Interviewer: The design is an antibody Fv against HypA, a hydrogenase maturation factor from Cyanobacteriota.

Target: MHETDMTKALIMTVRDWYDSQPEKLKIEKIHLMVGEFTCVEPVSLQFAFEVQTANTFLAGVELAIKNIPLIAYCHCCQKDYQPQIGQQYSCPTCRSPMEDIRSGRELKIDHIEYSLVS

Starting design: VH: QVQLQESGPGLVQPSQSLSITCTVSGFSLSGYPIHWVRQSPGKGLEWLGVINLLGQSYYNAAFISRLSISKDNSKSQVFFKMNSLQTNDTAIYFCVRAVGSSNGDTYWGQGTLVTVSA VL: DVLMTQTPLSLPVSLGDQASISCRSSQTLVDSNGNNYLEWYLQKPGQSPKLLIYKASNRASGVPDRFSGSGSGTDFTLKISRVEAADLGVYYCFQSYYSTFTFGGGTKLEIK

The two are predicted to dock like this:
Amino acid sequence: MHETDMTKALIMTVRDWYDSQPEKLKIEKIHLMVGEFTCVEPVSLQFAFEVQTANTFLAGVELAIKNIPLIAYCHCCQKDYQPQIGQQYSCPTCRSPMEDIRSGRELKIDHIEYSLVS
Amino acid sequence: QVQLQESGPGLVQPSQSLSITCTVSGFSLSGYPIHWVRQSPGKGLEWLGVINLLGQSYYNAAFISRLSISKDNSKSQVFFKMNSLQTNDTAIYFCVRAVGSSNGDTYWGQGTLVTVSA
Amino acid sequence: DVLMTQTPLSLPVSLGDQASISCRSSQTLVDSNGNNYLEWYLQKPGQSPKLLIYKASNRASGVPDRFSGSGSGTDFTLKISRVEAADLGVYYCFQSYYSTFTFGGGTKLEIK
């Protein structure tokens, strides 16, 4: 499962970061940037995260996803355009193939909201 | 009190490299992303890139071939390096905690002026 | 890159007037959940920019309620209900939705 494997990697990365902190934290929210062209559905990723974290230090943590649109650049027209995923990838003006992806491939942690445990 | 302070060379010759150090205090560098922004008369404010809390760096597409951002959490320092300077790279360079934050908590350094002149 | 166009470039006002600044983006800044990735900054002379508004309409901590942001998608507005001397400076809109973040060109709020 694509989302299941991504969730496992996410949890491991957050665990490593959490363990490296000098003070105890309570994680409230994890903010992700996920590109549209990754073909990851945010709802599916959030569900997989909830299931895999239910009995862990991440239980109840919100996974907030910024789903970044696919944007390509047409060198012929010198303009950005938004391809239609699954349908049409070429420039709508000149029909040049999609060769220069400027956004939509992201899979990264933006930031983590947390509080210090007193 | 959260503080960020940039330290750079002031004057750089064309074709040379720029190195700026951002020193932070009042927070743990391992817990927050640090962004770089510059301000010039010709182009106003430009976002250059970010290093996230995990040490992963992402760059403005226009600068990706010549820009490198790294950090040392133990020294509370973020390092900005840009190669192949031109006169239009003359600007005030800022390091910034949490640009584009979902919670509105943003702190800017004072900025350091870098002049690129023969 | 997403182009951010601000109007006007210069806005002369009298103290106590209402001011309105427009920002238009070349691509939508609203996601499927209705979140707008648009911020407003104020830069006073000799100072670094300071965040005023995030997510198009939320005031940052310590920002007076005479500042309000509105709009969605590609068209956004910052309003100041009663301009004070402390409000003078250059206002910038900013998008953080795409891979490369971009600022508007700025609007200078100045005394008539």
């Amino acid at each position: 499962m694509h989302e299941t494997d991504m969730t496992k990697a996410l949890i491991m990365t957050v665990r490593d970061w959490y363990d490296s902190q000098p003070e105890k934290l309570k994680i409230e929210k994890i903010h992700l940037m996920v590109g549209e062209f990754t073909c990851v559905e945010p709802v599916s990723l959030q569900f997989a995260f909830e299931v895999q974290t239910a009995n862990t230090f991440l239980a109840g943590v919100e996974l907030a996803i910024k789903n970044i649109p696919l944007i390509a650049y047409c060198h012929c027209c010198q303009k950005d355009y938004q391809p239609q995923i699954g349908q049409q990838y070429s420039c709508p003006t000149c029909r040049s193939p999609m060769e220069d992806i400027r956004s939509g491939r992201e899979l990264k942690i933006d930031h983590i909201e947390y509080s210090l445990v007193s | 009190q959260v503080q960020l302070q940039e330290s750079g060379p002031g004057l750089v010759q064309p074709s040379q490299s720029l190195s700026i150090t951002c020193t932070v205090s009042g927070f743990s560098l391992s817990g927050y992303p640090i962004h770089w922004v510059r301000q010039s008369p010709g182009k106003g404010l430009e976002w250059l890139g970010v290093i996230n809390l995990l040490g992963q760096s992402y760059y403005n597409a226009a600068f990706i071939s010549r820009l490198s951002i790294s950090k040392d959490n133990s020294k509370s320092q973020v390092f900005f390096k840009m190669n192949s300077l031109q006169t239009n790279d003359t600007a005030i360079y800022f390091c910034v905690r949490a640009v584009g934050s979902s919670n509105g908590d943003t702190y800017w350094g004072q900025g350091t002026l870098v002049t690129v002149s023969a | 890159d997403v182009l951010m166009t601000q109007t006007p470039l210069s806005l002369p006002v009298s103290l106590g007037d209402q001011a309105s600044i427009s920002c238009r983006s070349s691509q939508t800044l609203v996601d499927s959940n209705g979140n707008n990735y648009l911020e407003w900054y104020l830069q006073k002379p000799g100072q670094s920019p300071k965040l005023l508004i995030y997510k198009a309409s939320n005031r940052a901590s310590g920002v007076p309620d005479r500042f309000s942001g509105s709009g969605s998608g590609t068209d956004f507005t910052l309003k100041i209900s009663r301009v004070e001397a402390a409000d003078l400076g250059v206002y910038y809109c900013f998008q953080s939705y795409y891979s490369t973040f971009t600022f508007g060109g700025g609007t200078k709020l100045e005394i008539k």

How does it sit?

Designer: All structures and outcomes here are computed, not measured. Binder residues carry HC (heavy chain) or LC (light chain), numbered sequentially along each; unlabelled residues are the target's. HC Leu53 and HC Leu54 lie against helical Trp17 and the strand residues Ile112 and Ile109, respectively. LC CDR3 covers Lys66 through Ile71 and reaches Glu106.

Interviewer: What happens with HC N52K, LC Y97P and LC Y98E?

Designer: The mutant is expected to be a much weaker binder, with no reliable placement. In the parent, HC Asn52 and LC Tyr97 hydrogen-bond to target backbone, and LC Tyr98 covers Pro69 and Ile71. Glutamate probably suits that nonpolar patch poorly.

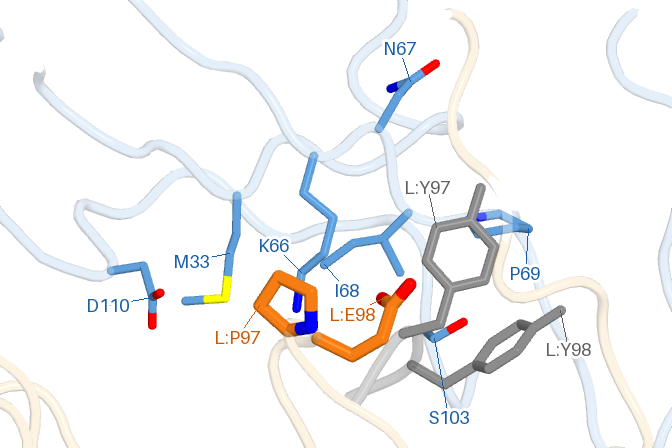
LC Y97P and Y98E overlaid on the parent's pose near Lys66 and Pro69, with old side chains gray, new ones orange and target residues blue. In every panel, a dashed line is a polar contact in that particular model; the text follows the consensus of the predictions, so the two can differ.

Interviewer: And LC Y98F, S99D and F101L, all in CDR3?

Designer: Together they are predicted to be advantageous, and this becomes the parent. LC Phe98 keeps Pro69, trading Ile71 for Ile68 and Ser103. LC Asp99 gives up serine's hydrogen bond to Glu106 and sits near that like charge, but forms a salt bridge with Lys108. LC Leu101 loses a faint Lys66 contact. LC Tyr97 gains a backbone hydrogen bond to Lys66, while HC Gly31 and HC Asn52 lose their bonds to Tyr114 and Ile109. The salt bridge may help, though no substitution is isolated.

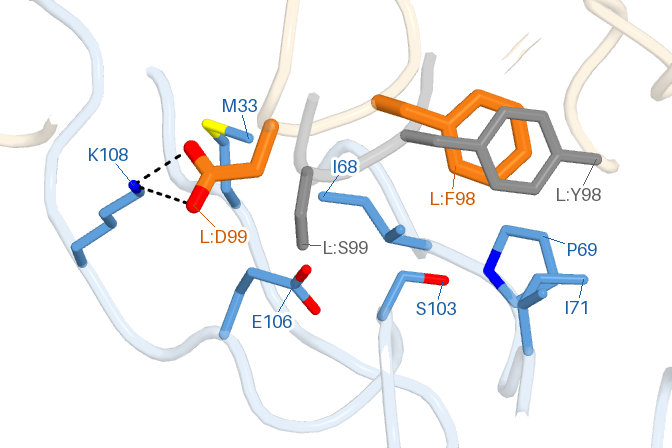
LC Y98F and S99D with Ile68, Pro69, Glu106 and Lys108.

Interviewer: What about HC Y32G and P33Q with LC Y37V and Y97T?

Designer: That combination is predicted to be severely damaging, and its pose is uncertain. It removes the rings that meet Tyr114 and His111 on the HC side and Lys66 on the LC side, so both halves may lose support.

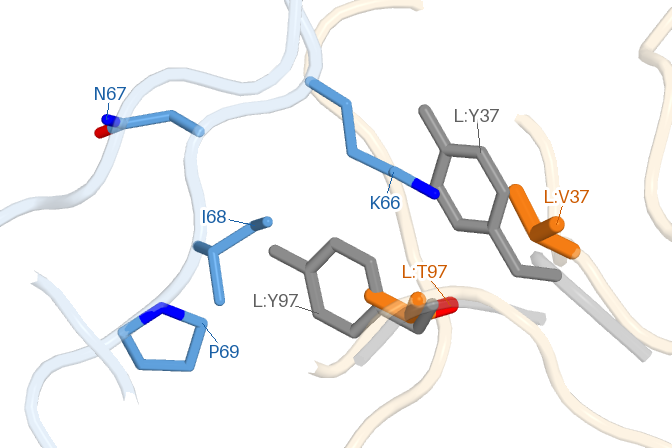
LC Y97T and Y37V overlaid on the parent's pose beside Lys66 and Pro69.

Interviewer: How do HC Y58Q, LC Q27V and LC S96W fare?

Designer: A weaker binder is expected. HC Gln58 only grazes Lys108, where tyrosine's ring lay against it, a plausible cost. LC Val27 makes firmer contact with Ile71, and LC Trp96 keeps the backbone bond to Lys66. HC CDR1 also rearranges its contacts, with HC Tyr32 moving from Tyr114 to His111.

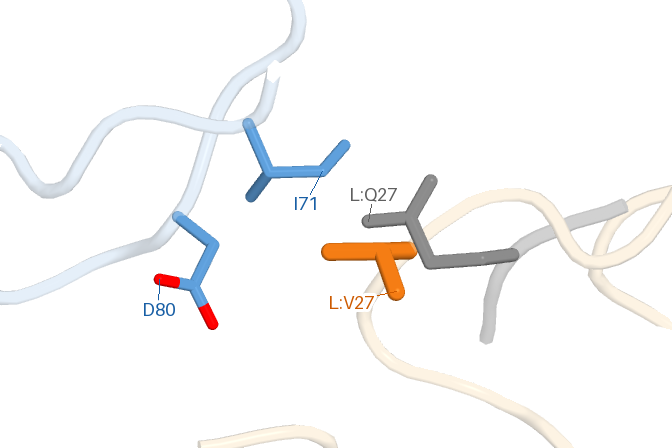
LC Q27V near Ile71 and Asp80.

Interviewer: Take HC G31E, P33L and L53F with LC N33Q.

Designer: This mutant is expected to bind far more weakly, and no dependable pose emerges. HC Leu53 fits against Trp17 and Ile112, with HC Gly31 close by and HC Pro33 on His111, so larger residues may crowd that area. LC Asn33 has only a marginal Ile65 contact to lose.

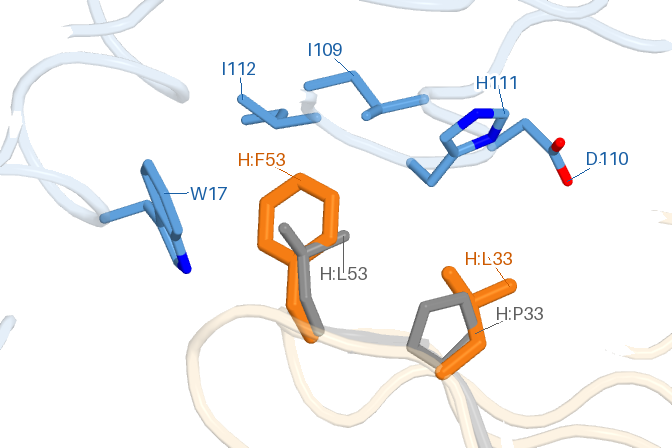
HC L53F and P33L overlaid on the parent's pose near Trp17, His111 and Ile112.

Interviewer: And HC S30N and Y32R with LC S96R and F98E?

Designer: The predicted damage is large, with no convincing placement. The parent's HC Ser30 hydrogen-bonds to Trp17 and Gln21, and HC Tyr32 meets Tyr114. LC Arg96 could bring positive charge near Lys66, and LC Glu98 replaces a ring suited to Ile68 and Pro69.

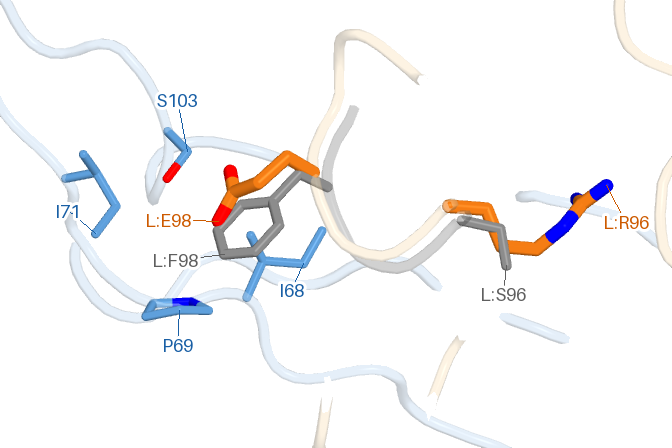
LC F98E and S96R overlaid on the parent's pose near Ile68 and Pro69.

Interviewer: What follows from HC S30T, G31Y and L53S with LC Y97R?

Designer: A much weaker binder is expected, its position unresolved. Serine is too small and polar to replace HC Leu53's hydrophobic contact with Trp17 and Ile112. Arginine trades LC Tyr97's ring for a charge that Lys66 would probably repel.

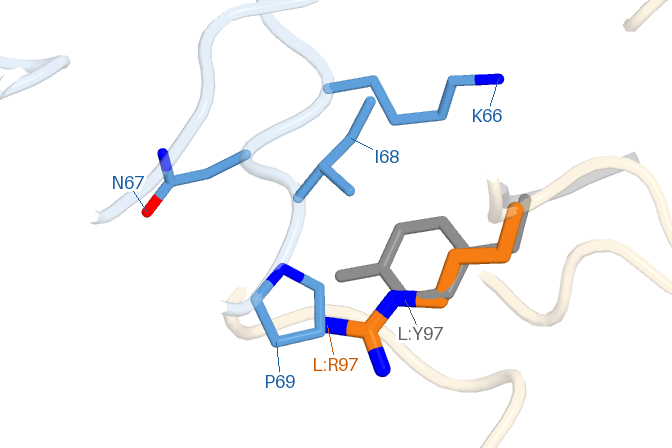
LC Y97R overlaid on the parent's pose beside Lys66 and Asn67.

Interviewer: Consider HC L54G with LC Y37G and Y97P.

Designer: These are predicted to be highly damaging, leaving no trustworthy pose. Glycine offers nothing to replace HC Leu54 against Thr13, Trp17 and Ile109. Both tyrosines beside Lys66 also go, and proline may distort the CDR3 backbone.

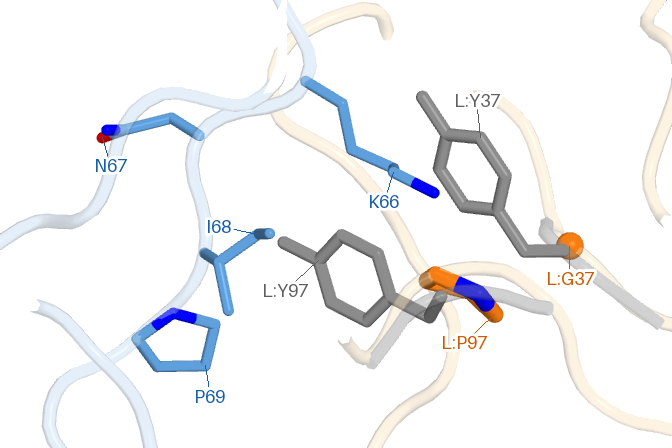
LC Y97P and Y37G overlaid on the parent's pose around Lys66.

Interviewer: How about HC P33R, HC Y58Q and LC N33K?

Designer: The mutant is expected to be a far weaker binder. HC Arg33 trades proline's His111 contact for a salt bridge with Asp110, but HC Gln58 again scarcely reaches Lys108, and HC Tyr32 leaves Tyr114. LC Lys33 still only brushes Ile65. A new salt bridge does not guarantee a better prediction.

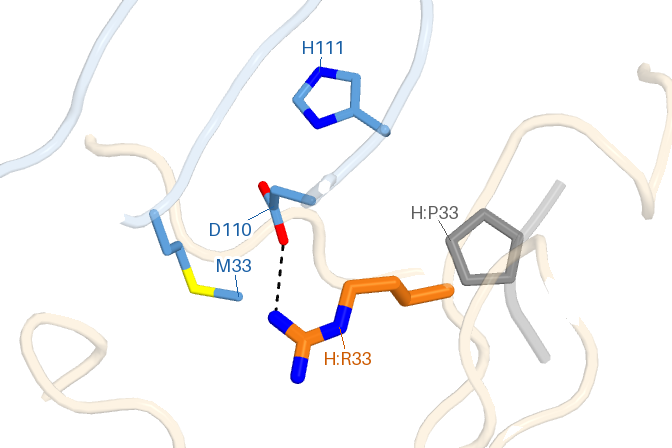
HC P33R near Asp110 and His111.

Interviewer: What of HC P33S, N52D and A98L with LC V30L?

Designer: A stronger binder is expected, and it takes over as parent. HC Ser33 gives up His111 and just brushes Asp110, while HC Asp52, like the asparagine, hardly reaches Ile109. Neither new leucine has lasting target contact, nor did the residues they replace. LC Tyr97 adds Ile68, but the contacts explain little of the gain.

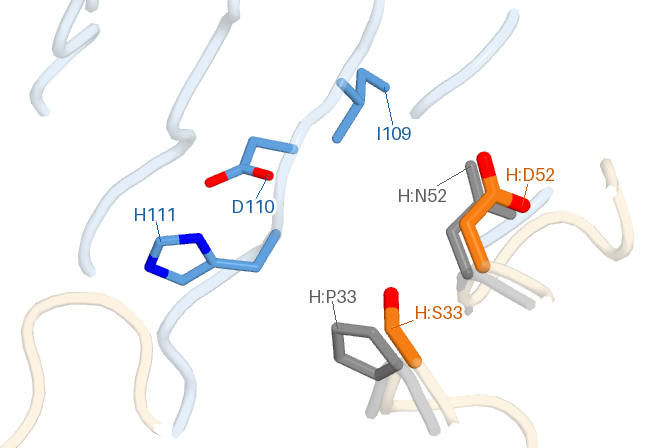
HC P33S and N52D near Ile109, Asp110 and His111.

Interviewer: And HC G100I with LC Y37Q, Y97R and F98W?

Designer: The set is predicted to be very damaging, and the binder cannot be placed reliably. Lys66 again loses both tyrosines and may face a like charge. Added bulk could also matter, at HC Gly100 near His111 or at LC Phe98 against Ile68 and Pro69.

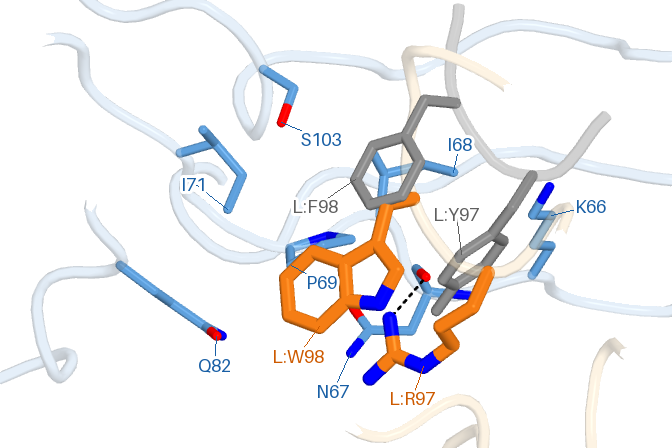
LC Y97R and F98W with Lys66, Ile68 and Pro69.

Interviewer: Where do HC G31L, HC Y32I and LC Y37P lead?

Designer: To what is expected to be a much weaker binder. HC Leu31 presses against Trp17, Gln21 and Tyr114, which glycine only skims. However, HC Ile32 loses Tyr114 and LC Pro37 loses Lys66. The missing aromatic contacts may outweigh the new packing.

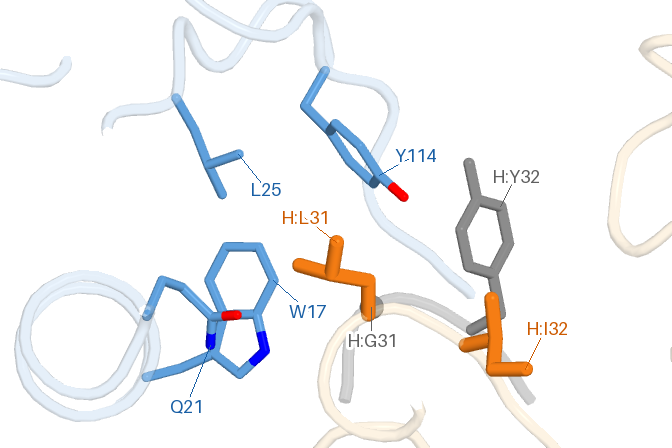
HC G31L and Y32I near Trp17, Gln21 and Tyr114.

Interviewer: What about HC G31S, HC G100W and LC Y97Q?

Designer: Heavy damage is predicted. HC Ser31 gains a backbone hydrogen bond with Ile112, and HC Trp100 spreads across His31, Met33, Ala64, Lys66 and Asp110. LC Gln97 hydrogen-bonds to Lys66 and keeps Pro69, but loses tyrosine's packing against Lys66 and Ile68 and its bond to Asn67. Polar contact seems a poor replacement for that ring, though the other substitutions may contribute.

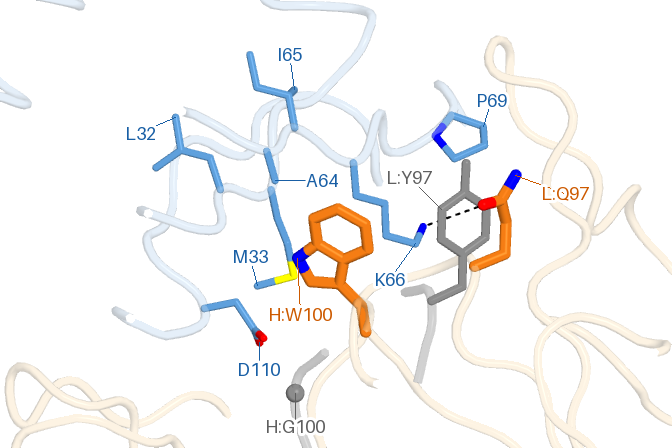
LC Y97Q and HC G100W with Met33, Lys66, Pro69 and Asp110.

Interviewer: And HC L53P and L54F with LC Y37A?

Designer: Binding is expected to be far weaker, with no credible pose. Proline and phenylalanine may reshape the leucine pair that fits Thr13, Trp17 and Ile112, while alanine removes LC Tyr37's ring from Lys66.

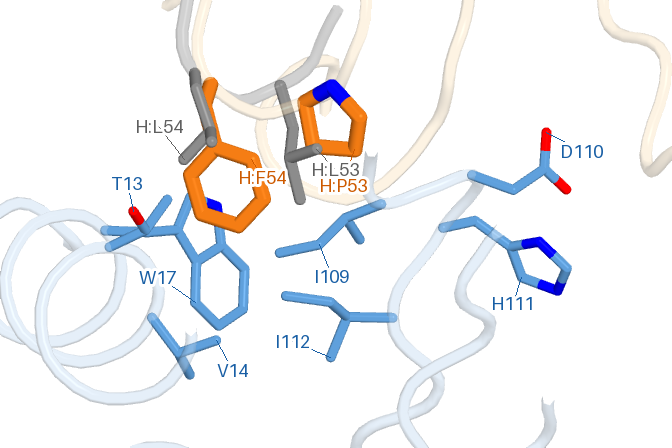
HC L54F and L53P overlaid on the parent's pose near Thr13, Trp17 and Ile112.

Interviewer: Which design comes out best?

Designer: The one combining LC Y98F, S99D and F101L with HC P33S, N52D, A98L and LC V30L. It is expected to be a much stronger binder than the start, with a confidently modelled interface.

Final design: VH: QVQLQESGPGLVQPSQSLSITCTVSGFSLSGYSIHWVRQSPGKGLEWLGVIDLLGQSYYNAAFISRLSISKDNSKSQVFFKMNSLQTNDTAIYFCVRLVGSSNGDTYWGQGTLVTVSA VL: DVLMTQTPLSLPVSLGDQASISCRSSQTLLDSNGNNYLEWYLQKPGQSPKLLIYKASNRASGVPDRFSGSGSGTDFTLKISRVEAADLGVYYCFQSYFDTLTFGGGTKLEIK

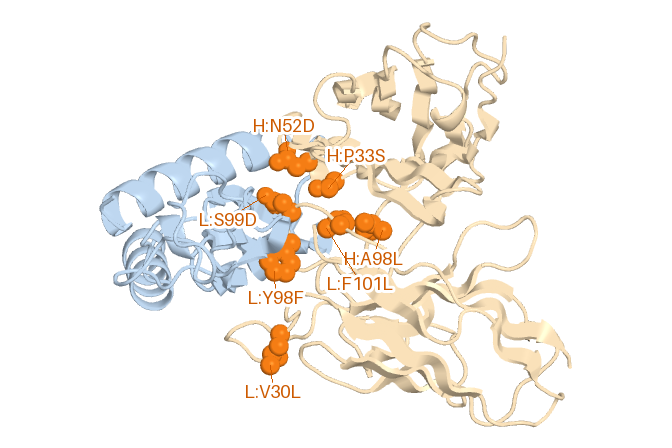
The whole final complex, target pale blue and binder pale orange, with side chains that differ from the start as orange spheres.

Interviewer: What does this target want from a binder?

Designer: The predictions favor aromatic rings along Lys66 to Pro69: LC Tyr37, LC Tyr97 and LC Phe98, with LC Ser96 and LC Tyr97 also hydrogen-bonding to that stretch. At Trp17, they favor the hydrophobic pair HC Leu53 and HC Leu54. HC Tyr32 meets Tyr114, while HC Tyr58 and acidic LC Asp99 engage Lys108. Small polar residues add hydrogen bonds: HC Ser30 to Trp17 and Gln21, HC Ser101 to His31 and His111, and LC Asn33 to Ile65.

They disfavor replacing those tyrosines or leucines, putting glutamate at LC position 98, or enlarging HC Gly31 or HC Gly100. Since substitutions always come in groups, these preferences are inferences from shared patterns.